The target is a MarR family DNA-binding transcriptional regulator from Actinomycetes, possibly a single domain of it.

Target sequence: MDLATLMFVSYRAMDERVVRVIRDAGYDVTPAQARIAQRIADDGSRLTDLAQSAQVTKQTASLLVAALEREGIVERVPDPEDGRARLIRLTERGRAASVAAMEVVMGVEKEWAEHLGPELTRDLREALVRLREVTDPYA

Starting nanobody binder, numbered sequentially along the chain: EVKLVESGGGLVQPGGSLRLSCAASGSTFSLYLMGWYRQTPGKQRDLVADILLNGNTNYGDSVKGRFTISRDNTKNTVYLQMNSLKPEDTAVYYCYGYKLGGPAYWGQGTQVTVSS

The two are predicted to dock like this:
């Protein structure tokens, strides 16, 4: 199994666990919606920037954001730098969902660390952090 | 927008101790991961230590047993207690942090110099 597939399988397992627990807590979101919400900047993101950072089309980003808005996870606010533009921002409810997601992520990472042991866990984290230097244009 | 501000650097003799602090401001979220990298001129940044929101720690091999990282989640502040300092610990120490699923944030750096 190639490295990209190994990373995808691990990512998907984490992502699906997070979404399942978040849904059970009353946040009706899909994995795609959760992924794009994670890319939203603290002070808000323009839709085009969000689409680019999430590597989806503007049309796809618009649909995902609309669904998040219907669930009360995000809101659209005027951009203070350009009153004609809108920023997508997490609501109070969206921030609460993000905290719940962080707790799930830490729990899953603890389970993985117990499986791998502390040395492999450390090396895995370091390797992935270094890979961002060449894989993540937004690092 | 998150802003990271380091403090506590300075000049110390070999065998001495320093405590670095890094405070995150401008965000209502606790950062998922906070920590420290260090850099000497002409080299890449090396991991010193980091700490997850739940308290789990990670250390670079060259500092294990000498440095201790901790965090105060209510203040979004990370601390690095550096004991038994050696000349090779001389570097600019950069605070860093990650928002869950989001970008990395870096401080401006604080100089640590270990010299007699």

All structures and binding outcomes described here are computational predictions, not measurements.

## Design 1

With Tyr98 to Phe, the binder is predicted to bind the target less tightly than the starting sequence. This CDR3 mutation removes a hydroxyl and keeps the aromatic ring. Neither sequence can be placed reliably on the target, so contacts offer no explanation. The starting sequence remains the incumbent.

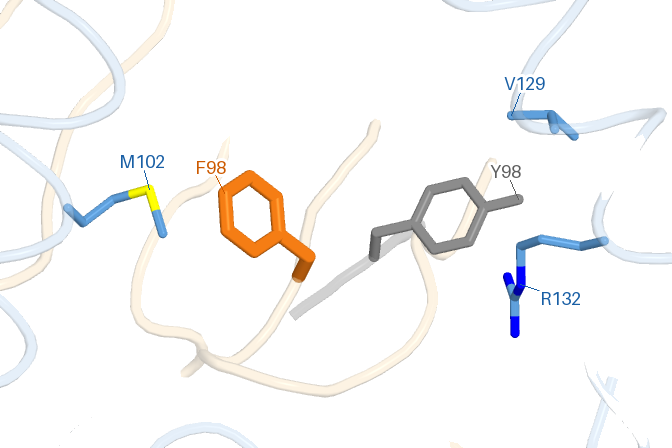
Tyr98 to Phe near target Met102, Val129 and Arg132, with the old side chain gray, the new one orange and target residues blue. These views use one predicted model apiece and draw its polar contacts as dashes; the text counts only contacts that most of the models share.

## Design 2

The modelled interaction of the Leu100 to Pro variant loses strength against the incumbent. Proline shortens a hydrophobic CDR3 side chain and constrains the backbone, but the binding mode is uncertain before and after, leaving the cause open. Leu100 stays.

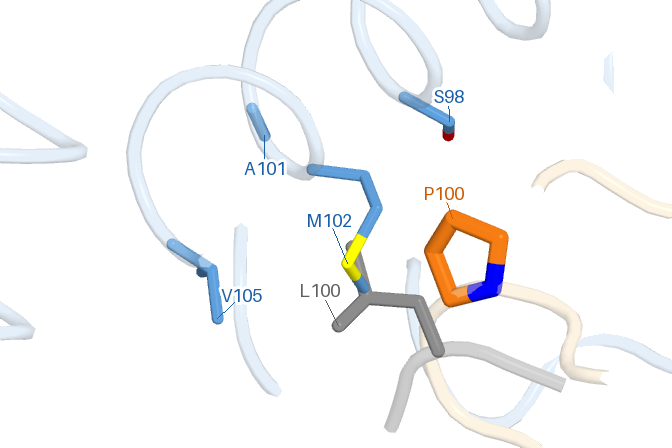
Leu100 to Pro with target Ser98, Ala101, Met102 and Val105.

## Design 3

Leu31 to Ile in CDR1 and Lys99 to Arg in CDR3, applied together, yield a looser predicted binder. Both are conservative, preserving hydrophobicity and positive charge respectively. There is still no dependable pose from which to interpret them, and neither is kept.

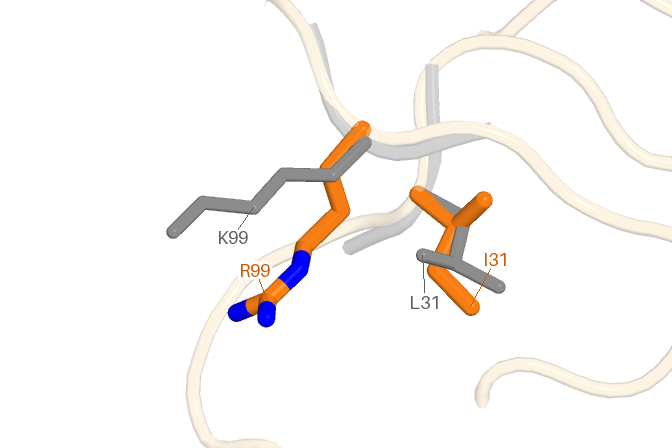
Leu31 to Ile and Lys99 to Arg, with the old binder laid onto the new pose and no target residue close enough to draw.

## Design 4

Following Ser27 to His in CDR1 and Asn54 to Phe in CDR2, computed affinity decreases relative to the incumbent. Two small polar side chains give way to rings without establishing a defined binding mode. The loss cannot be assigned to either, and the starting sequence stands.

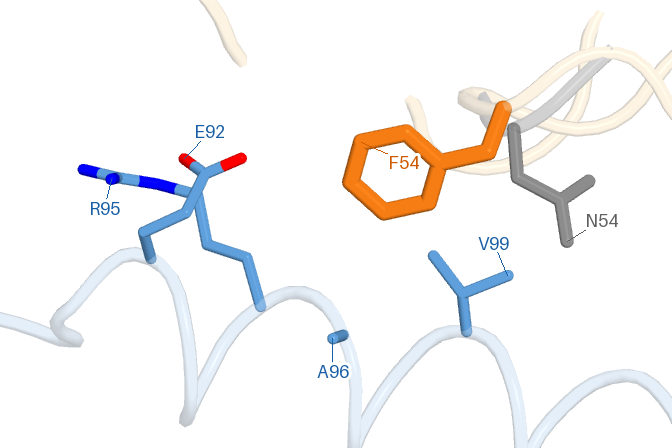
Asn54 to Phe near target Glu92, Arg95, Ala96 and Val99, with the old binder laid onto the new pose.

## Design 5

Predicted affinity for the variant with Leu52 to Tyr and Ala104 to Glu goes up. A credible pose now emerges. In CDR3, Glu104 forms a salt bridge with target Arg132, which alanine cannot do. In CDR2, Tyr52 grazes target Met106, Glu109 and Arg125. The charge pair plausibly helps orient the binder, although the two mutations are not tested separately. This design becomes the incumbent.

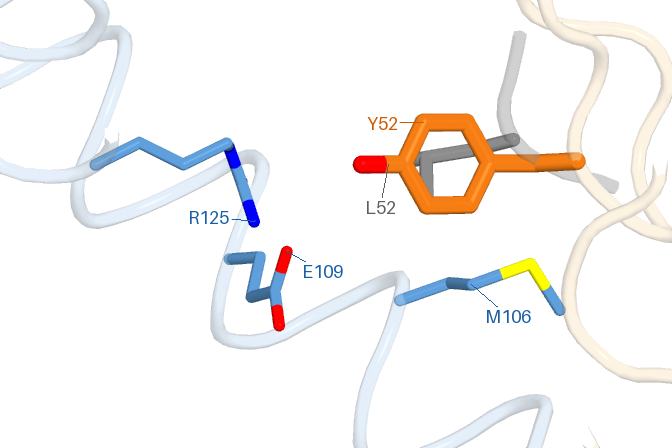
Leu52 to Tyr with target Met106, Glu109 and Arg125.

## Design 6

With Leu31 to Ile and Asn54 to Phe, the binder is expected to bind far less tightly. In the incumbent, Leu31 brushes target Met102 and Asn54 rests against target Met106. The variant has no reliable placement, so this comparison alone cannot show which change disturbs the interface. Both are discarded.

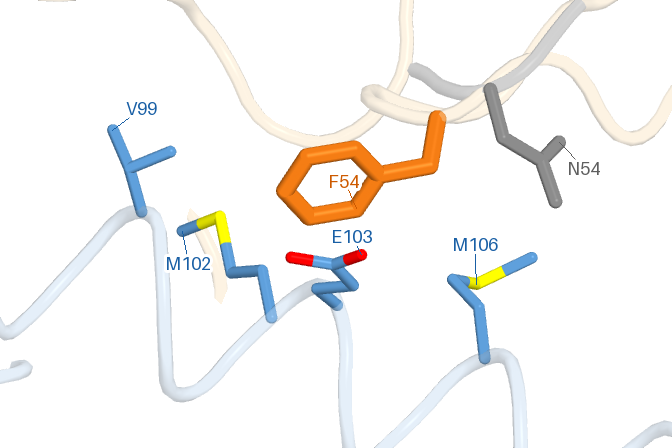
Asn54 to Phe with target Val99, Met102, Glu103 and Met106.

## Design 7

The predicted interaction of the Asn54 to Phe variant loses much of its strength against the incumbent. The pose again becomes uncertain, so this mutation is sufficient for a loss like that of design 6. Target Met106, which Asn54 contacts, is chemically a reasonable partner for an aromatic ring. The difficulty may instead lie in fitting that ring with the loop as currently arranged. Design 5 remains the incumbent.

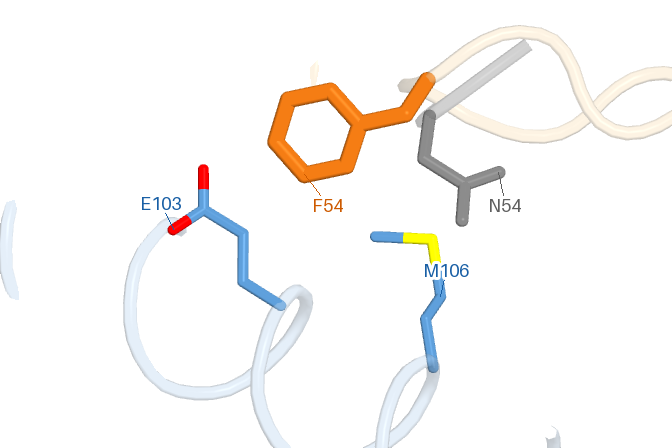
Asn54 to Phe near target Glu103 and Met106, with the variant laid onto the earlier design's pose.

## Design 8

Ser27 to His, Phe29 to Asn, Lys99 to Arg and Glu104 to Gln together yield a looser binder in the prediction. The pose shifts. Ser27's hydrogen bond to target Asp42 dwindles to a marginal histidine contact. Phe29 lay against target Asp42, Leu90 and Arg95, whereas Asn29 finds no stable partner. Neutral Gln104 gives up the salt bridge to target Arg132 and only skims target Val129.

Arg99 preserves lysine's salt bridge to target Asp42 and hydrogen bond to the target Ile40 backbone. Elsewhere, binder Leu47 meets target Arg122 and binder Tyr52 hydrogen-bonds to target Glu109, while binder Val2 leaves target Asp42. The gains apparently fail to offset the losses, and the incumbent is unchanged.

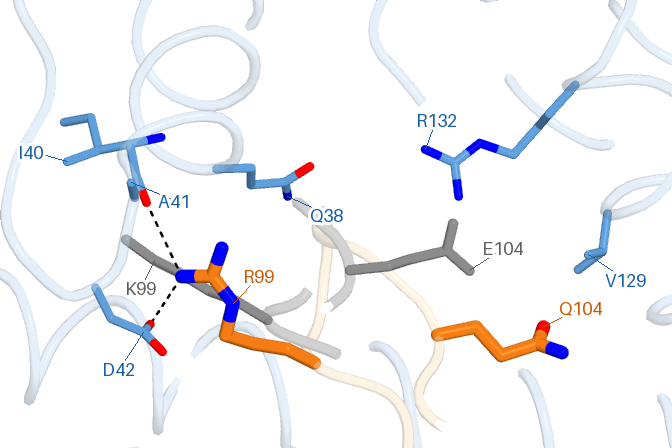
Lys99 to Arg and Glu104 to Gln with target Gln38, Ile40, Asp42, Val129 and Arg132.

## Design 9

Following Phe29 to Glu, Tyr32 to Leu, Tyr52 to Met and Gly101 to Glu, modelled affinity decreases sharply. No convincing pose remains. The mutations remove the Phe29 ring from beside target Asp42, Leu90 and Arg95, and the Tyr32 ring from target Met102, Val105 and Met106. Tyr52 and Gly101 had only light contacts, the latter with target Gln38 and Arg39. Lost aromatic packing is a plausible cause, but no single change is isolated. None is kept.

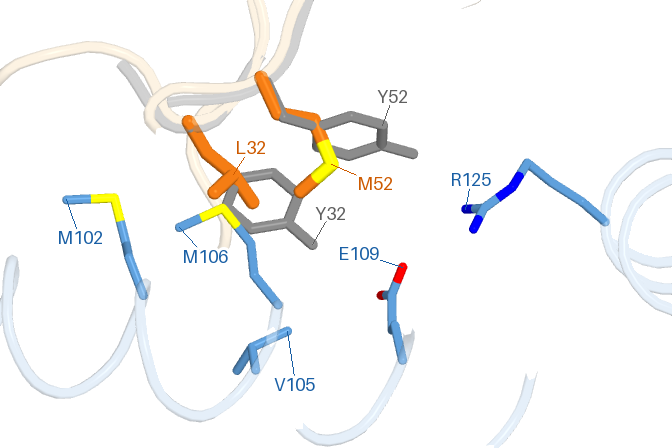
Tyr32 to Leu and Tyr52 to Met near target Met102, Val105, Met106, Glu109 and Arg125, with the variant laid onto the earlier design's pose.

## Design 10

Predicted affinity for the Gly102 to Asp variant goes down steeply. This CDR3 glycine lies at the edge of contact with target Gln38 and Arg39. Although an acid might be expected to pair with the arginine, the binder loses its defined placement. The loop may need glycine's small size or backbone freedom here. Gly102 is retained.

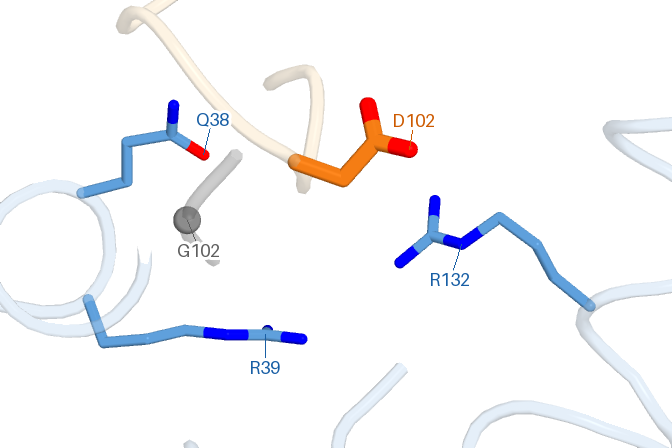
Gly102 to Asp with target Gln38, Arg39 and Arg132.

## Design 11

With Ser27 to His, Leu53 to Pro, Asn54 to Phe and Pro103 to Ile, the binder is predicted to bind much more tightly. The pose shifts, and CDR2 covers a largely hydrophobic stretch of target helix. Leu53 lay on target Met102 and Met106, whereas Pro53 sits on target Val99 and Met102. Phe54 extends the asparagine's contact with target Met106 to include Met102 and Glu103. Ile103 lightly meets target Gln38 and Arg39, where proline had no lasting contact.

In CDR1, His27 keeps a hydrogen bond to target Asp42 and adds one through its own backbone. Binder Thr28 and Tyr32 also hydrogen-bond to that aspartate, and binder Leu31 settles against target Arg95. In exchange, Tyr32 leaves target Met102 and Val105, and binder Glu1 loses its backbone hydrogen bond to target Asp43.

Phe54, unfavorable alone in design 7, is therefore accommodated in this company. Neighboring Pro53 may reshape the loop to make room, though no variant isolates that effect. This design becomes the incumbent.

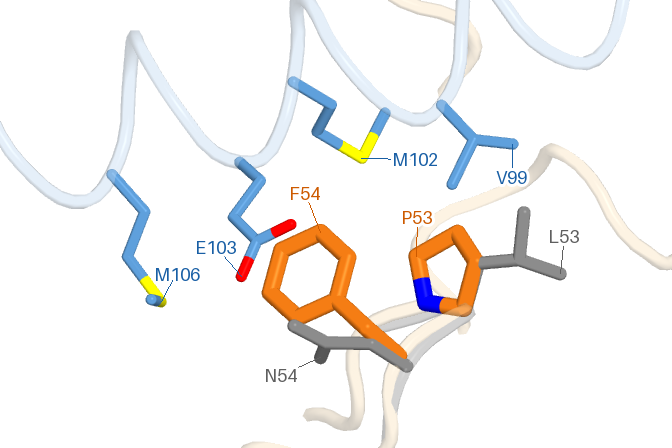
Leu53 to Pro and Asn54 to Phe with target Val99, Met102, Glu103 and Met106, the old binder laid onto the new pose.

## Design 12

The computed interaction of the Leu31 to Ile variant gains strength over the incumbent. Isoleucine keeps leucine's contact with target Arg95 and also reaches target Val99, while binder Lys99 gains a hydrogen bond to the target Gln38 backbone. Branching closer to the backbone seems to fit this helical surface better. The same mutation appeared in designs 3 and 6, but with other changes and before this pose arose. Ile31 is carried forward in the new incumbent.

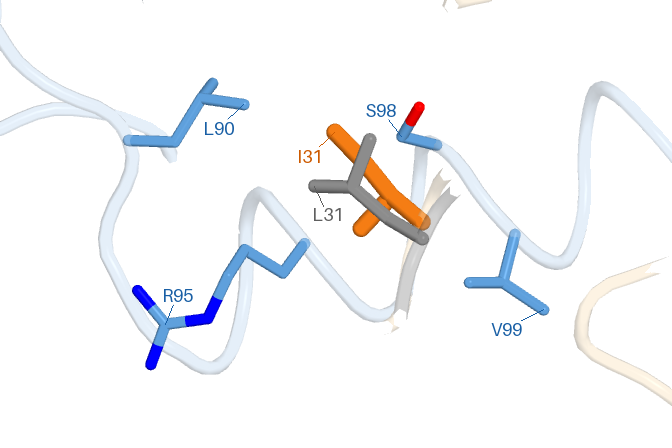
Leu31 to Ile with target Leu90, Arg95, Ser98 and Val99.

## Design 13

Gly101 to Phe, applied to this binder, yields a far looser predicted binder. The glycine backbone hydrogen-bonds to target Arg39. Phenylalanine trades that bond for packing against target Tyr11 and Gln38, and hydrogen bonds from binder Tyr32 to target Asp42 and from binder Lys99 to the target Gln38 backbone also disappear. The ring probably displaces CDR3 from its close approach. Gly101 stays.

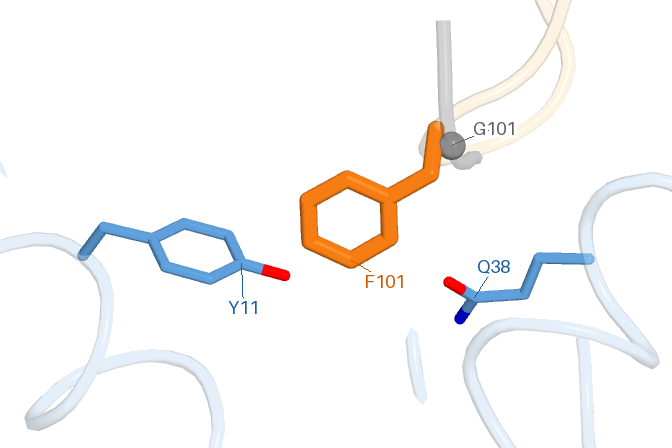
Gly101 to Phe with target Tyr11 and Gln38.

## Design 14

Following Gly101 to Leu, expected affinity decreases relative to the incumbent. Leucine leans on target Gln38, but the backbone bond to target Arg39 is lost, as is the bond between binder Tyr32 and target Asp42. The penalty is milder than with phenylalanine, consistent with less disruption of the surrounding hydrogen bonds. Design 12 remains the incumbent.

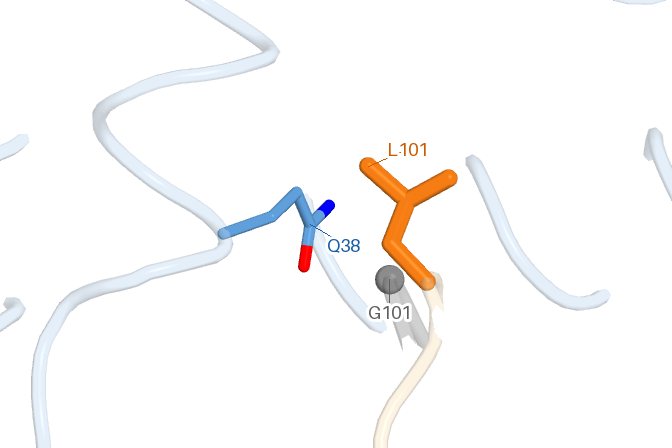
Gly101 to Leu with target Gln38.

## Design 15

Predicted affinity for the variant with Pro53 to Gly and Gly101 to Ser goes down markedly. The binder can no longer be positioned with confidence. Gly53 removes the rigid ring that lay on target Val99 and Met102, and Ser101 adds a side chain where the backbone bonded to target Arg39. Either could be responsible, and both are dropped.

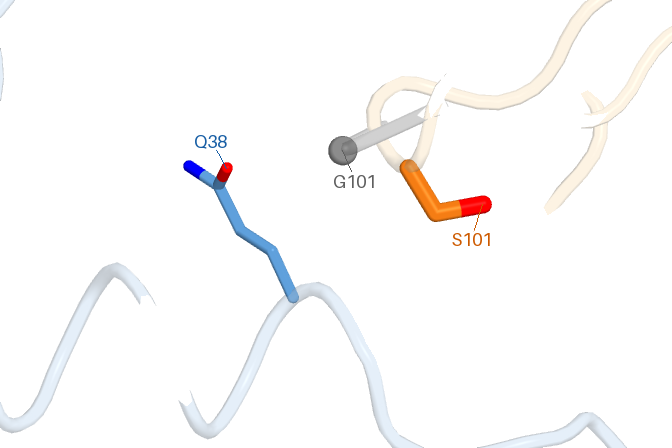
Gly101 to Ser with target Gln38.

## Design 16

With Leu33 to Ser and Pro53 to Val, the binder is modelled to bind much less tightly. Both original residues contact target Met102, and Pro53 also contacts target Val99. The variant's pose is unresolved. Serine in CDR1 offers little nonpolar surface to the methionine, and valine, though hydrophobic, lacks proline's backbone constraint. Their contributions cannot be separated, and the incumbent stands.

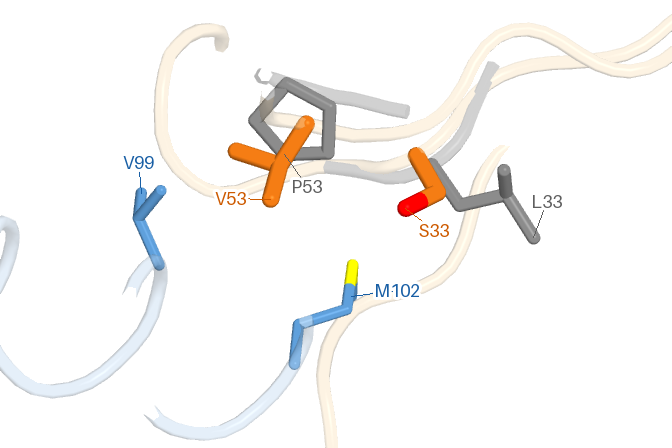
Leu33 to Ser and Pro53 to Val near target Val99 and Met102, with the variant laid onto the earlier design's pose.

## Design 17

The predicted interaction of the variant carrying Phe54 to Ile, Leu100 to Phe, Gly101 to Val and Gly102 to Arg weakens greatly against the incumbent. No trustworthy pose survives. Ile54 removes the ring covering target Met102, Glu103 and Met106, while Phe100 enlarges a residue seated on target Ala101, Met102 and Val105. Both glycines beside target Arg39 acquire side chains, one with the same charge as that arginine. Crowding of CDR3 is a plausible contributor. None of the mutations is kept.

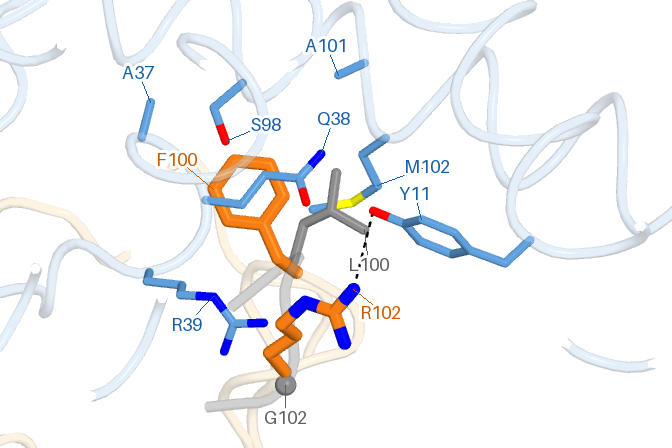
Leu100 to Phe and Gly102 to Arg with target Tyr11, Gln38, Arg39, Ala101 and Met102.

## Design 18

His27 to Lys and Leu100 to Tyr, applied together, yield a looser binder in the model. Despite its complementary charge, Lys27 only brushes target Asp42, losing the backbone hydrogen bond that His27 made. Tyr100 keeps leucine's contacts with target Ala101 and Val105 but exchanges target Met102 for Gln38. Either loss could explain the decline, and the incumbent is retained.

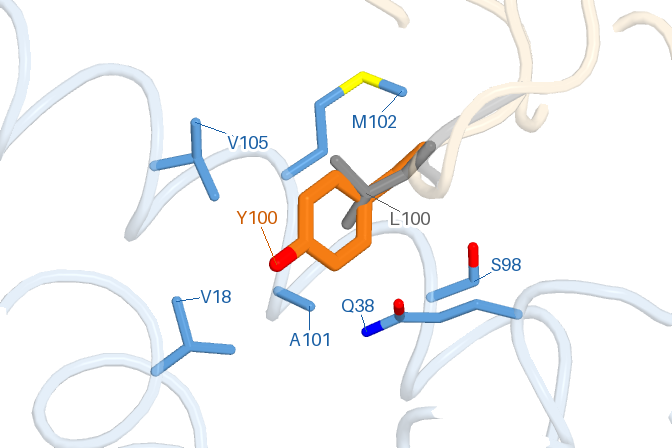
Leu100 to Tyr with target Gln38, Ala101, Met102 and Val105.

## Overall result

Design 12 is the best overall, with a confidently modelled interface and much stronger predicted binding than the starting sequence. It carries Ser27 to His, Leu31 to Ile, Leu52 to Tyr, Leu53 to Pro, Asn54 to Phe, Pro103 to Ile and Ala104 to Glu.

Final sequence: EVKLVESGGGLVQPGGSLRLSCAASGHTFSIYLMGWYRQTPGKQRDLVADIYPFGNTNYGDSVKGRFTISRDNTKNTVYLQMNSLKPEDTAVYYCYGYKLGGIEYWGQGTQVTVSS

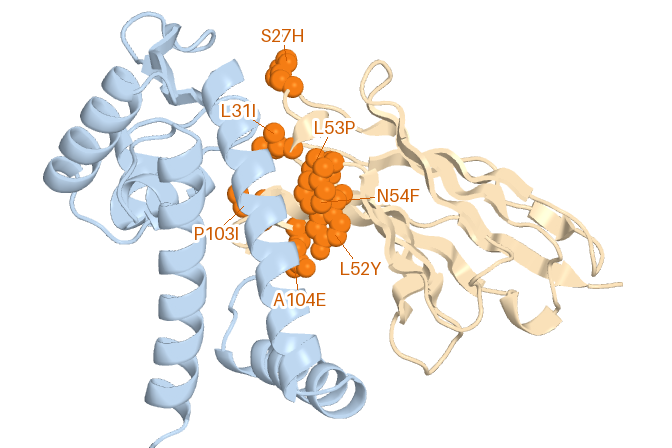
The final complex, with the target pale blue, the binder pale orange and side chains that differ from the start as orange spheres.

The predictions favor hydrophobic coverage of the target helix from Arg95 to Met106, centered on Met102. Binder Leu33, Tyr52, Pro53, Phe54 and Leu100 surround that methionine, and beta-branched Ile31 fits against target Arg95 and Val99. The aromatic ring at binder position 54 is favored only in the context of the accompanying mutations, which include Pro53.

Around this patch, the predictions favor polar anchors. Target Asp42 takes hydrogen bonds from binder Thr28, Tyr32 and the His27 backbone. Binder Lys99 donates to the backbone of target Gln38 and Ile40, the binder Gly101 backbone bonds to target Arg39, and acidic binder Glu104 pairs with target Arg132.

The clearest change to avoid is a side chain at binder position 101 or 102, where every replacement of glycine tried lowers predicted affinity, alone or in combination. Designs that replace binder Leu33, Pro53 or Leu100, or neutralize Glu104, also fare worse in the final interface or its forerunners, although that evidence comes mostly from combined mutations.